# Reading an antibody interface with Glutaredoxin-1

The antibody Fv studied here covers a largely helical surface of mammalian Glutaredoxin-1, along with a short strand and neighboring loops. Charged and hydrophobic side chains lie side by side across this patch. All structures and outcomes are computed rather than measured, with effects on binding predicted by evaluating modelled interfaces.

Target sequence: MAQEFVNCKIQPGKVVVFIKPTCPYCRRAQEILSQLPIKQGLLEFVDITATNHTNEIQDYLQQLTGARTVPRVFIGKDCIGGCSDLVSLQQSGELLTRLKQIGALQ

Starting design: VH: EVKLEESGGGLVQPGGSMKLSCVASRFEFELLKFNWVRQSPEKGLEWVAQIPAEEDELATHYAESVKGRFTISRDDSKSSVYLQMNNLRAEDTGIYYCTGTFLANWGQGTLVTVSA VL: DIVMTQAAPSVPVTPGESVSISCRSSKSLPHRYGLGGLYWFLQRPGQSPQLLIYRASYRLSGVPDRFSGSGSGTAFTLRISRVEAEDVGVYYCMQGFEFPYTFGAGTKLELK

Predicted starting complex, target first:
């Protein structure tokens, strides 16, 4: 089920981004997060097109977060939004603060 | 940090028009959303409009009091956000702030006075 | 539109006291929605509003730990422990859950 698929990925202490490989905003989110010293295994990019259930996953993400668009960025159990929200956190200095708070930084 | 600077305010007669500008000094301006928020003694703080980044499924949004009269726009090549204000009314008087997506960054504001 | 109500227009306080400022919404506000959610701002005299709290309880980096936010649903509180002279100004709540975003009318914190 899409709900179980999504919920199993979201974990305390982990950064999870739901993506589509063809999305330029998803690539930018990957670039931003991959440059940070996140502990090995605590950063995961989840390709929602890798299964037959992309629409169901996006519908559940809409229900869970208020938006069905990708990227959908989770820092621990908290959804921070999409690419523009991630960039806003980075530029305000809050991104590293949030990552430290969940214990994700090396 | 995003730095925002508003300009273009001044005195205008009722029914008139004015265009406000907000210059952002930051990388990746095109990936950010921006808001206009105004402040008056009578109404306090009032959100006016938001322009999205280029993300899919996003639209501009307006407060009901300004729909049809105000237009928010952006020019990514100039790192600028604009508010075109038409058919101005006395109740549009106030200090207009430009803010970023997260509302952590505010400019110093530009005063708009609508008076005969 | 969601109406945000700050019932107290002003709160007098002696430095060193703790105070709470209340904000109520006309509609239950959902949990875990984006970055902002329920915001608290401080506007000091002659300055632009300054963000203190987002998502009801997340203190922005650089904001002193004597500021804290709490609440959910329709009732939200900003608590300021050990009030200092620099805390004087007007405190606004705002909901960023749905358009149009809406502010409370503000609560002025004044020294006695």
């Amino acid at each position: 089920m899409a709900q179980e698929f999504v919920n199993c990925k979201i974990q305390p202490g982990k950064v999870v981004v739901f993506i589509k490989p063809t999305c330029p905003y998803c690539r930018r989110a990957q670039e931003i997060l991959s440059q940070l010293p996140i502990k090995q295994g605590l950063l995961e990019f989840v390709d929602i097109t890798a299964t037959n259930h992309t629409n169901e996953i996006q519908d559940y993400l809409q229900q869970l977060t208020g938006a069905r668009t990708v990227p959908r960025v989770f820092i621990g159990k908290d959804c921070i939004g999409g690419c523009s929200d991630l960039v806003s956190l980075q530029q305000s200095g809050e991104l590293l603060t949030r990552l430290k708070q969940i214990g994700a930084l090396q | 940090e995003v730095k925002l600077e508003e300009s273009g305010g001044g005195l205008v007669q009722p029914g008139g028009s004015m265009k406000l500008s907000c210059v952002a000094s930051r990388f990746e301006f095109e990936l950010l959303k921006f808001n206009w928020v105004r402040q008056s003694p009578e109404k306090g703080l009032e959100w006016v409009a938001q322009i999205p980044a280029e993300e899919d499924e996003l639209a501009t949004h307006y407060a009901e009091s300004v729909k049809g009269r105000f237009t928010i726009s952006r020019d990514d090549s100039k790192s600028s956000v604009y508010l075109q204000m038409n058919n101005l009314r006395a109740e549009d008087t106030g200090i207009y702030y430009c803010t970023g997506t997260f509302l952590a960054n505010w400019g110093q504001g530009t005063l708009v006075t609508v008076s005969a | 539109d969601i109406v945000m109500t700050q019932a107290a227009p002003s709160v007098p306080v002696t430095p060193g006291e703790s105070v709470s400022i209340s904000c109520r919404s006309s509609k239950s506000l959902p949990h875990r929605y984006g970055l902002g959610g329920l915001y608290w701002f401080l506007q000091r005299p002659g300055q632009s509003p300054q963000l203190l709290i987002y998502r009801a309880s997340y203190r922005l980096s650089g904001v002193p730990d004597r500021f804290s936010g709490s609440g959910s649903g329709t009732a939200f509180t900003l608590r300021i422990s050990r009030v200092e002279a620099e805390d004087v100004g007007v405190y606004y709540c705002m909901q960023g859950f749905e358009f149009p975003y809406t502010f409370g009318a503000g609560t002025k914190l004044e020294l006695k």

Residues are numbered sequentially along each chain. Each mutant is made from and compared with the baseline, the best design so far.

## Mutant 1

Q: Rate heavy-chain lysine 33 to arginine with light-chain phenylalanine 97 to leucine: helps, hurts, or neutral?

A: Helps, by prediction, and both edits enter the baseline. Heavy-chain Lys33, in CDR-H1, rests against target Ser84, whereas Arg33 forms a salt bridge with target Asp85. Arginine's flat guanidinium group pairs well with a carboxylate. Light-chain position 97 has no lasting target contact before or after, so the bridge is a plausible explanation, though neither edit is tested alone.

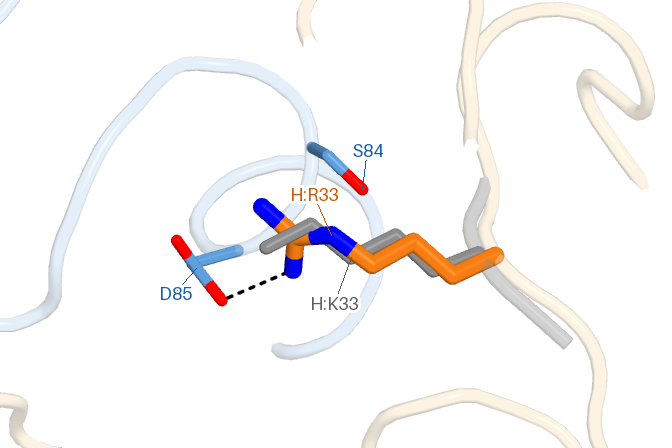
Heavy-chain lysine 33 to arginine, with the old side chain in gray, the new one in orange, and target Ser84 and Asp85 in blue. Each close-up shows one of several predicted models, with close polar atoms joined by dashes; the text follows the consensus of the predictions, so the two can differ.

## Mutant 2

Q: Does heavy-chain leucine 31 to threonine, with light-chain glycine 34 to methionine and tyrosine 54 to glutamine, weaken the interaction?

A: Yes, the predicted interaction weakens greatly, and the baseline stays. Before the edits, heavy-chain Leu31 lies against target Tyr25 and Val87, light-chain Gly34 shares a backbone hydrogen bond with target Cys79, and light-chain Tyr54 hydrogen-bonds to target Glu94. The mutant cannot be placed reliably, so the fate of these contacts is unknown.

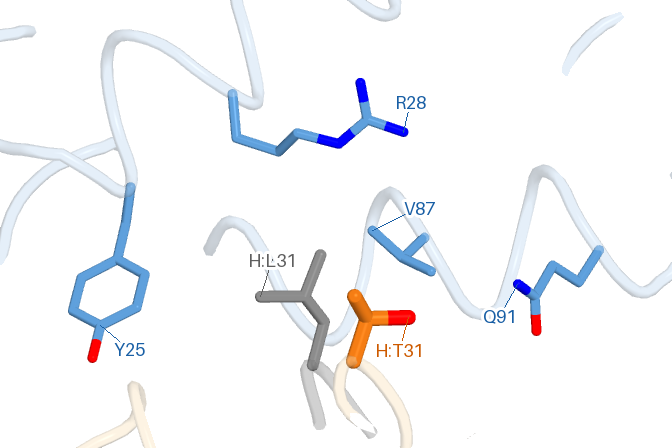
Heavy-chain leucine 31 to threonine, overlaid on the baseline pose near target Tyr25, Arg28, Val87 and Gln91.

## Mutant 3

Q: Could you check whether light-chain tyrosine 33 to phenylalanine, glycine 34 to arginine and tyrosine 58 to asparagine give the target a stronger partner than the baseline?

A: No, a roughly equivalent one is predicted, and the edits are dropped. Light-chain position 33 shifts from target Ala67 and Cys79 to Leu64, while light-chain Arg34 meets target Thr65. The backbone hydrogen bond to target Cys79 passes from light-chain Gly34 to Arg32. Light-chain Asn58 lacks the tyrosine's bond to target Asp78, a loss that the rearranged CDR-L1 contacts may offset.

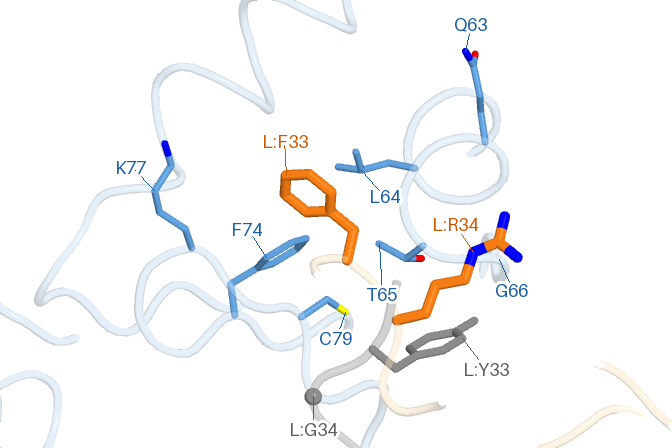
Light-chain tyrosine 33 to phenylalanine and glycine 34 to arginine near target Leu64, Thr65 and Cys79, with the old binder overlaid on the new pose.

## Mutant 4

Q: Do heavy-chain phenylalanine 27 to glutamine and leucine 31 to methionine, with light-chain leucine 35 to alanine, weaken or strengthen binding?

A: They sharply weaken predicted binding and are discarded. Light-chain Leu35 sits against target Asp85 and Leu89, but the small alanine only grazes Asp85. Meanwhile, heavy-chain Gln27 makes a backbone hydrogen bond to target Gln91, and heavy-chain Met31 keeps target Tyr25 and Val87 while adding Arg28. Lost hydrophobic packing may contribute, but these mixed changes do not explain so large a drop.

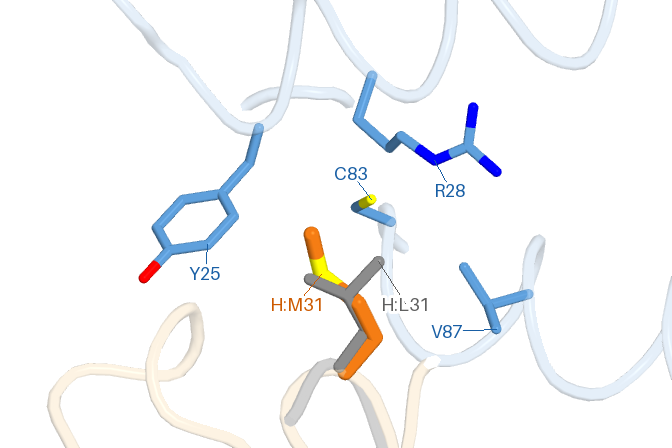
Heavy-chain leucine 31 to methionine beside target Tyr25, Arg28, Cys83 and Val87.

## Mutant 5

Q: Rate light-chain tyrosine 58 to threonine: helps, hurts, or neutral?

A: Hurts, by prediction, so the tyrosine stays. From CDR-L2, it hydrogen-bonds to target Asp78 and leans on target Arg98. Threonine loses the bond and scarcely reaches the arginine. It also carries a hydroxyl, which suggests that the reach and broad face of the tyrosine ring are what count.

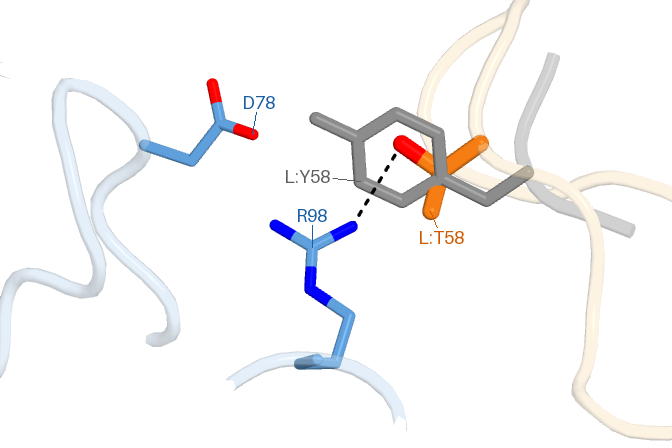
Light-chain tyrosine 58 to threonine beside target Asp78 and Arg98.

## Mutant 6

Q: Does heavy-chain glutamate 55 to serine, with light-chain arginine 32 to phenylalanine and leucine 60 to serine, weaken the interaction?

A: Yes, the computed interaction is much weaker, and the baseline holds. Heavy-chain Glu55 accepts hydrogen bonds from the backbone of target Cys83 and Ser84 at the start of a helix, a site that generally suits negative charge. Light-chain Leu60 touches target Glu94, while light-chain Arg32 only skims the surface. Short, neutral serine may be a poor substitute for glutamate, but the mutant's pose is too uncertain to assign a cause.

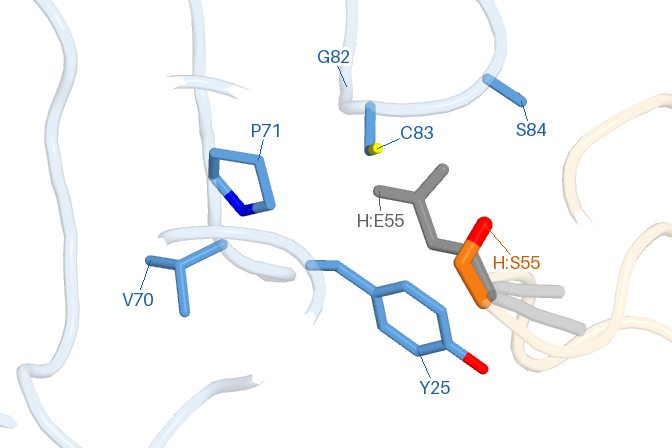
Heavy-chain glutamate 55 to serine near target Tyr25, Gly82, Cys83 and Ser84.

## Mutant 7

Q: Could you check whether heavy-chain alanine 104 to glycine with light-chain serine 61 to isoleucine gives the target a stronger partner?

A: No, a far weaker one is predicted, and neither edit is kept. The hydroxyl of light-chain Ser61 hydrogen-bonds to target Glu94 and Thr97. Isoleucine keeps the backbone bond to target Glu94 but cannot replace the hydroxyl. Heavy-chain Gly104 gives up a faint contact with target Ser92, and nearby heavy-chain Phe102 loses target Leu89 and Glu94. Either edit could be responsible.

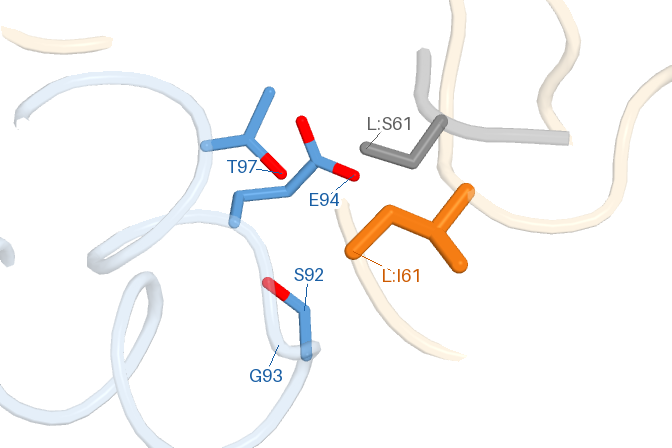
Light-chain serine 61 to isoleucine near target Ser92, Gly93, Glu94 and Thr97.

## Mutant 8

Q: Does heavy-chain glutamate 28 to valine, with light-chain arginine 32 to leucine and tyrosine 33 to leucine, weaken or strengthen binding?

A: It greatly weakens modelled binding, so the baseline is unchanged. Uncharged valine cannot keep the salt bridge from heavy-chain Glu28 to target Arg28. Light-chain Leu32 finds no consistent contact, and light-chain Leu33 meets target Thr65 instead of Ala67 and Cys79. Mutant 3 tolerates a similar shift at that position, which makes the broken bridge the likelier cause, though unproven.

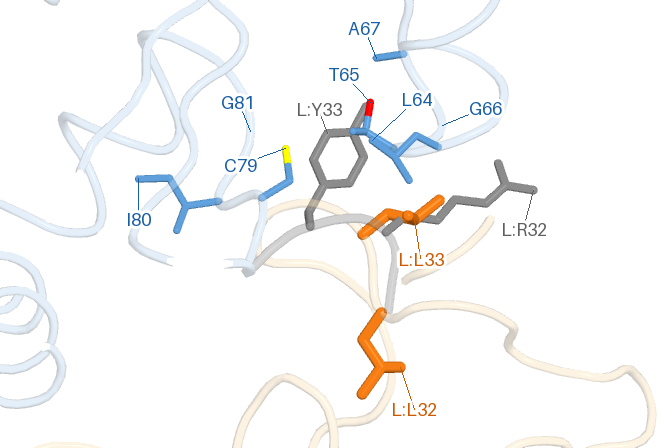
Light-chain tyrosine 33 to leucine and arginine 32 to leucine near target Thr65, Gly66, Ala67 and Cys79.

## Mutant 9

Q: Rate heavy-chain arginine 33 to leucine with light-chain leucine 60 to aspartate: helps, hurts, or neutral?

A: Hurts badly, by prediction, and both edits are dropped. No dependable pose emerges, so any explanation rests on the baseline. Leucine removes the charge that pairs with target Asp85, while aspartate puts a negative charge where light-chain Leu60 touches target Glu94. Lost attraction and new repulsion may both contribute.

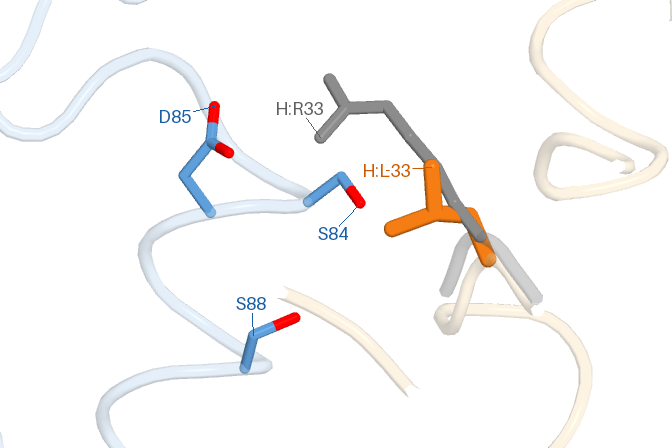
Heavy-chain arginine 33 to leucine, overlaid on the baseline pose near target Ser84, Asp85 and Ser88.

## Mutant 10

Q: Does heavy-chain arginine 33 to glutamine with light-chain tyrosine 58 to valine weaken the interaction?

A: Yes, it is predicted to weaken severely, and the baseline stands. Glutamine is polar but cannot form a salt bridge with target Asp85. Valine has neither the hydroxyl that bonds to target Asp78 nor the ring that covers target Arg98. Both losses fit earlier results, although this mutant's placement is unresolved.

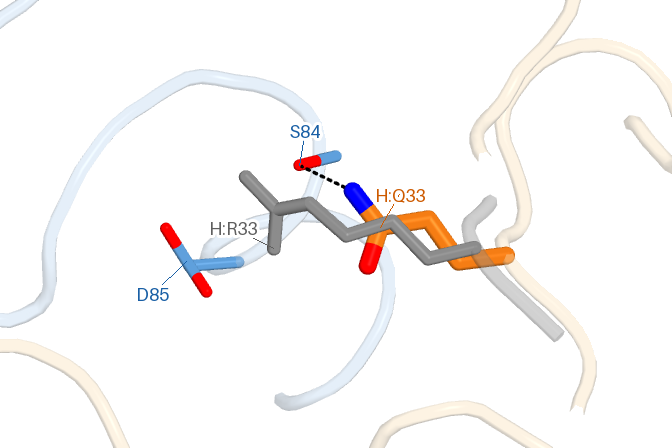
Heavy-chain arginine 33 to glutamine beside target Ser84 and Asp85.

## Mutant 11

Q: Could you check whether heavy-chain leucine 32 to phenylalanine, with light-chain leucine 35 to valine and leucine 60 to phenylalanine, gives the target a stronger partner?

A: No, a much weaker one is expected, so the leucines remain. Heavy-chain Phe32 still meets target Val87 and Ser88. Light-chain Val35 trades target Asp85 and Leu89 for a backbone hydrogen bond with target Thr65. Light-chain Phe60 touches target Ser92 instead of Glu94, and light-chain Ser61 loses its bond to target Thr97. The new shapes may disturb the fit, but no edit can be singled out.

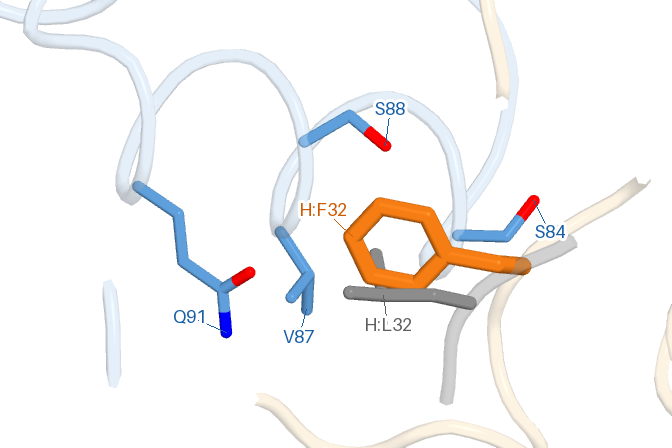
Heavy-chain leucine 32 to phenylalanine near target Ser84, Val87, Ser88 and Gln91.

## Mutant 12

Q: Does light-chain leucine 35 to threonine weaken or strengthen binding?

A: Neither; predicted binding is about steady, and the baseline keeps leucine. Threonine gives up close packing with target Asp85 and Leu89 and merely brushes target Cys79, Ile80 and Asp85. That packing appears dispensable, a reason for caution in blaming this position for mutants 4 and 11.

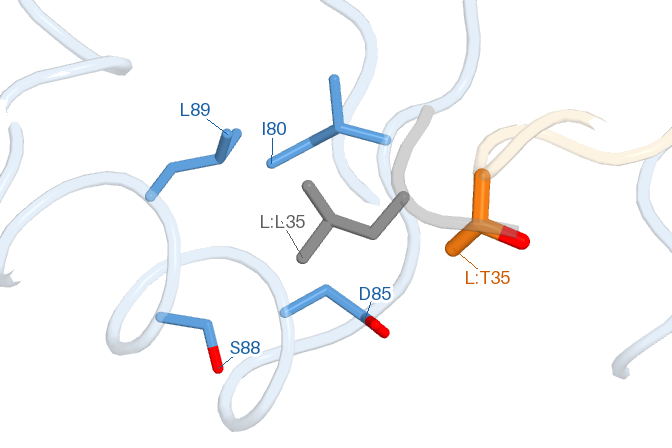
Light-chain leucine 35 to threonine near target Ile80, Asp85, Ser88 and Leu89.

## Mutant 13

Q: Rate light-chain leucine 35 to methionine: helps, hurts, or neutral?

A: Neutral, by prediction, and the edit is not retained. Methionine keeps contact with target Leu89 and exchanges target Asp85 for Ile80. Its flexible, nonpolar side chain suits these hydrophobic neighbors, yet apparently offers no advantage over leucine.

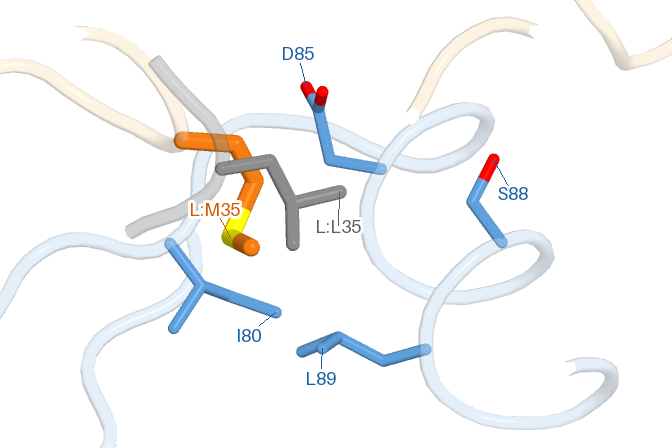
Light-chain leucine 35 to methionine near target Ile80, Asp85, Ser88 and Leu89.

## Mutant 14

Q: Does light-chain glycine 34 to aspartate weaken the interaction?

A: No, the predicted interaction tightens, and the edit joins the baseline. Aspartate preserves the backbone hydrogen bond with target Cys79, adds packing against target Ile80 and forms a salt bridge with target Arg98. It also lies near the like-charged target Asp78, but the gains seem to outweigh that repulsion.

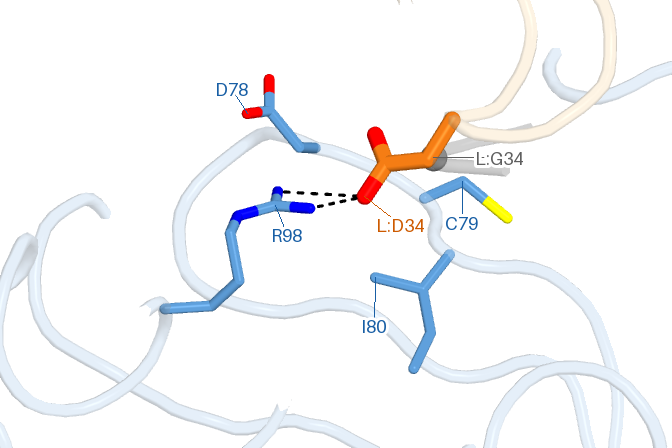
Light-chain glycine 34 to aspartate near target Asp78, Cys79, Ile80 and Arg98.

## Mutant 15

Q: Could you check whether heavy-chain glutamate 28 to phenylalanine, leucine 31 to isoleucine and leucine 32 to proline give the target a stronger partner?

A: No, a far weaker one is predicted, and the edits are discarded. In the baseline, the glutamate pairs with target Arg28, and the leucines together cover target Tyr25, Val87, Ser88 and Gln91. Phenylalanine removes the charge, isoleucine moves the side-chain branch, and proline constrains the backbone. Any of these could upset CDR-H1, but there is no trustworthy pose to show how.

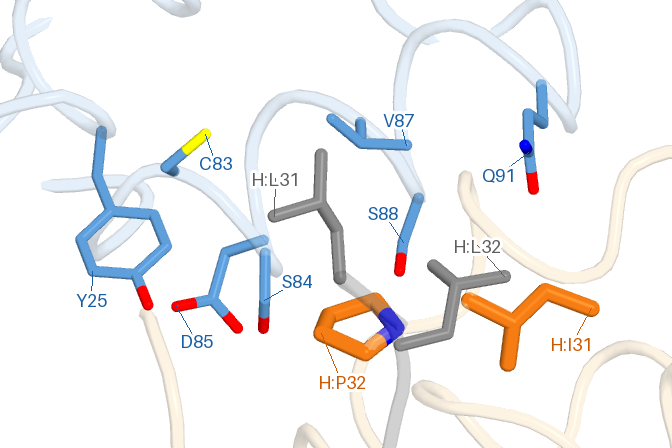
Heavy-chain leucine 32 to proline and leucine 31 to isoleucine, overlaid on the baseline pose near target Tyr25, Val87, Ser88 and Gln91.

## Mutant 16

Q: Do heavy-chain proline 52 to glycine and phenylalanine 102 to leucine, with light-chain aspartate 34 to alanine, weaken or strengthen binding?

A: They strengthen predicted binding, and all three are kept. In CDR-H3, heavy-chain position 102 exchanges packing against target Leu89, Ser92 and Glu94 for a backbone hydrogen bond to target Ser88. Light-chain Ala34 still touches target Ile80 and avoids the repulsion from target Asp78, but loses the bonds to target Cys79 and Arg98. Heavy-chain position 52 has no persistent contact either way, though glycine may relax CDR-H2. The contacts do not settle which edit supplies the gain.

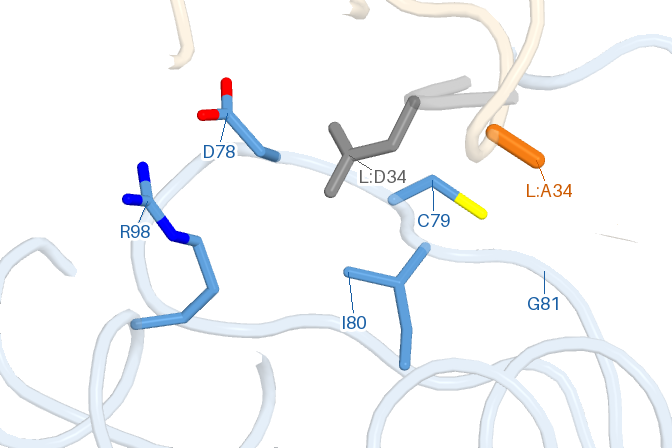
Light-chain aspartate 34 to alanine near target Asp78, Cys79, Ile80 and Arg98.

## The resulting design

Mutant 16 is the best overall and is predicted to bind far better than the starting design. It differs from the start by heavy-chain Arg33, Gly52 and Leu102 and light-chain Ala34 and Leu97.

Final design: VH: EVKLEESGGGLVQPGGSMKLSCVASRFEFELLRFNWVRQSPEKGLEWVAQIGAEEDELATHYAESVKGRFTISRDDSKSSVYLQMNNLRAEDTGIYYCTGTLLANWGQGTLVTVSA VL: DIVMTQAAPSVPVTPGESVSISCRSSKSLPHRYALGGLYWFLQRPGQSPQLLIYRASYRLSGVPDRFSGSGSGTAFTLRISRVEAEDVGVYYCMQGLEFPYTFGAGTKLELK

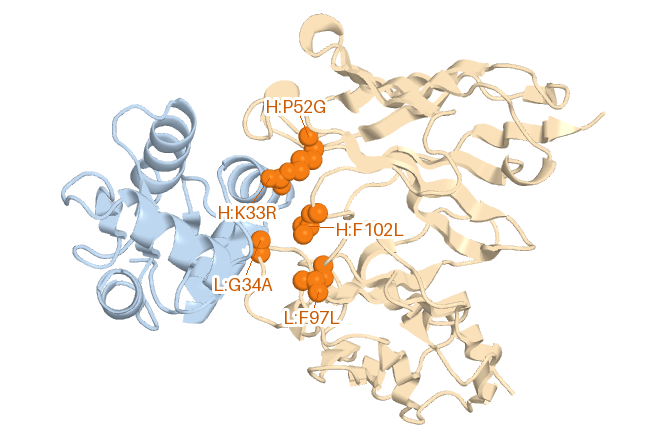
The whole final complex, with the target in pale blue, the binder in pale orange, and side chains that differ from the start as orange spheres.

## What this target wants from a binder

On the heavy chain, the predictions favor matched charges around a hydrophobic center: Arg33 for target Asp85, Glu28 for target Arg28, and Glu55 for the backbone of target Cys83 and Ser84. Heavy-chain Leu31 and Leu32 cover the patch around target Tyr25 and Val87, and the backbone of heavy-chain Leu102 engages target Ser88. These preferences are inferred from grouped edits.

On the light chain, the clearest support is for Tyr58, whose ring and hydroxyl span target Arg98 and Asp78, and for a small side chain at position 34 that reaches target Ile80. Aspartate helps there on its own, while alanine is tested only in combination. In the modelled complex, light-chain Arg55 pairs with target Asp78, and light-chain Tyr54, Leu60 and Ser61 surround target Glu94. Light-chain position 35 accepts leucine, methionine or threonine about equally.

The predictions disfavor shortening light-chain Tyr58 to threonine. They also disfavor combinations that remove the heavy chain's interface charges, replace its CDR-H1 leucines, strip the hydroxyl from light-chain Ser61 or put an acidic side chain next to target Glu94.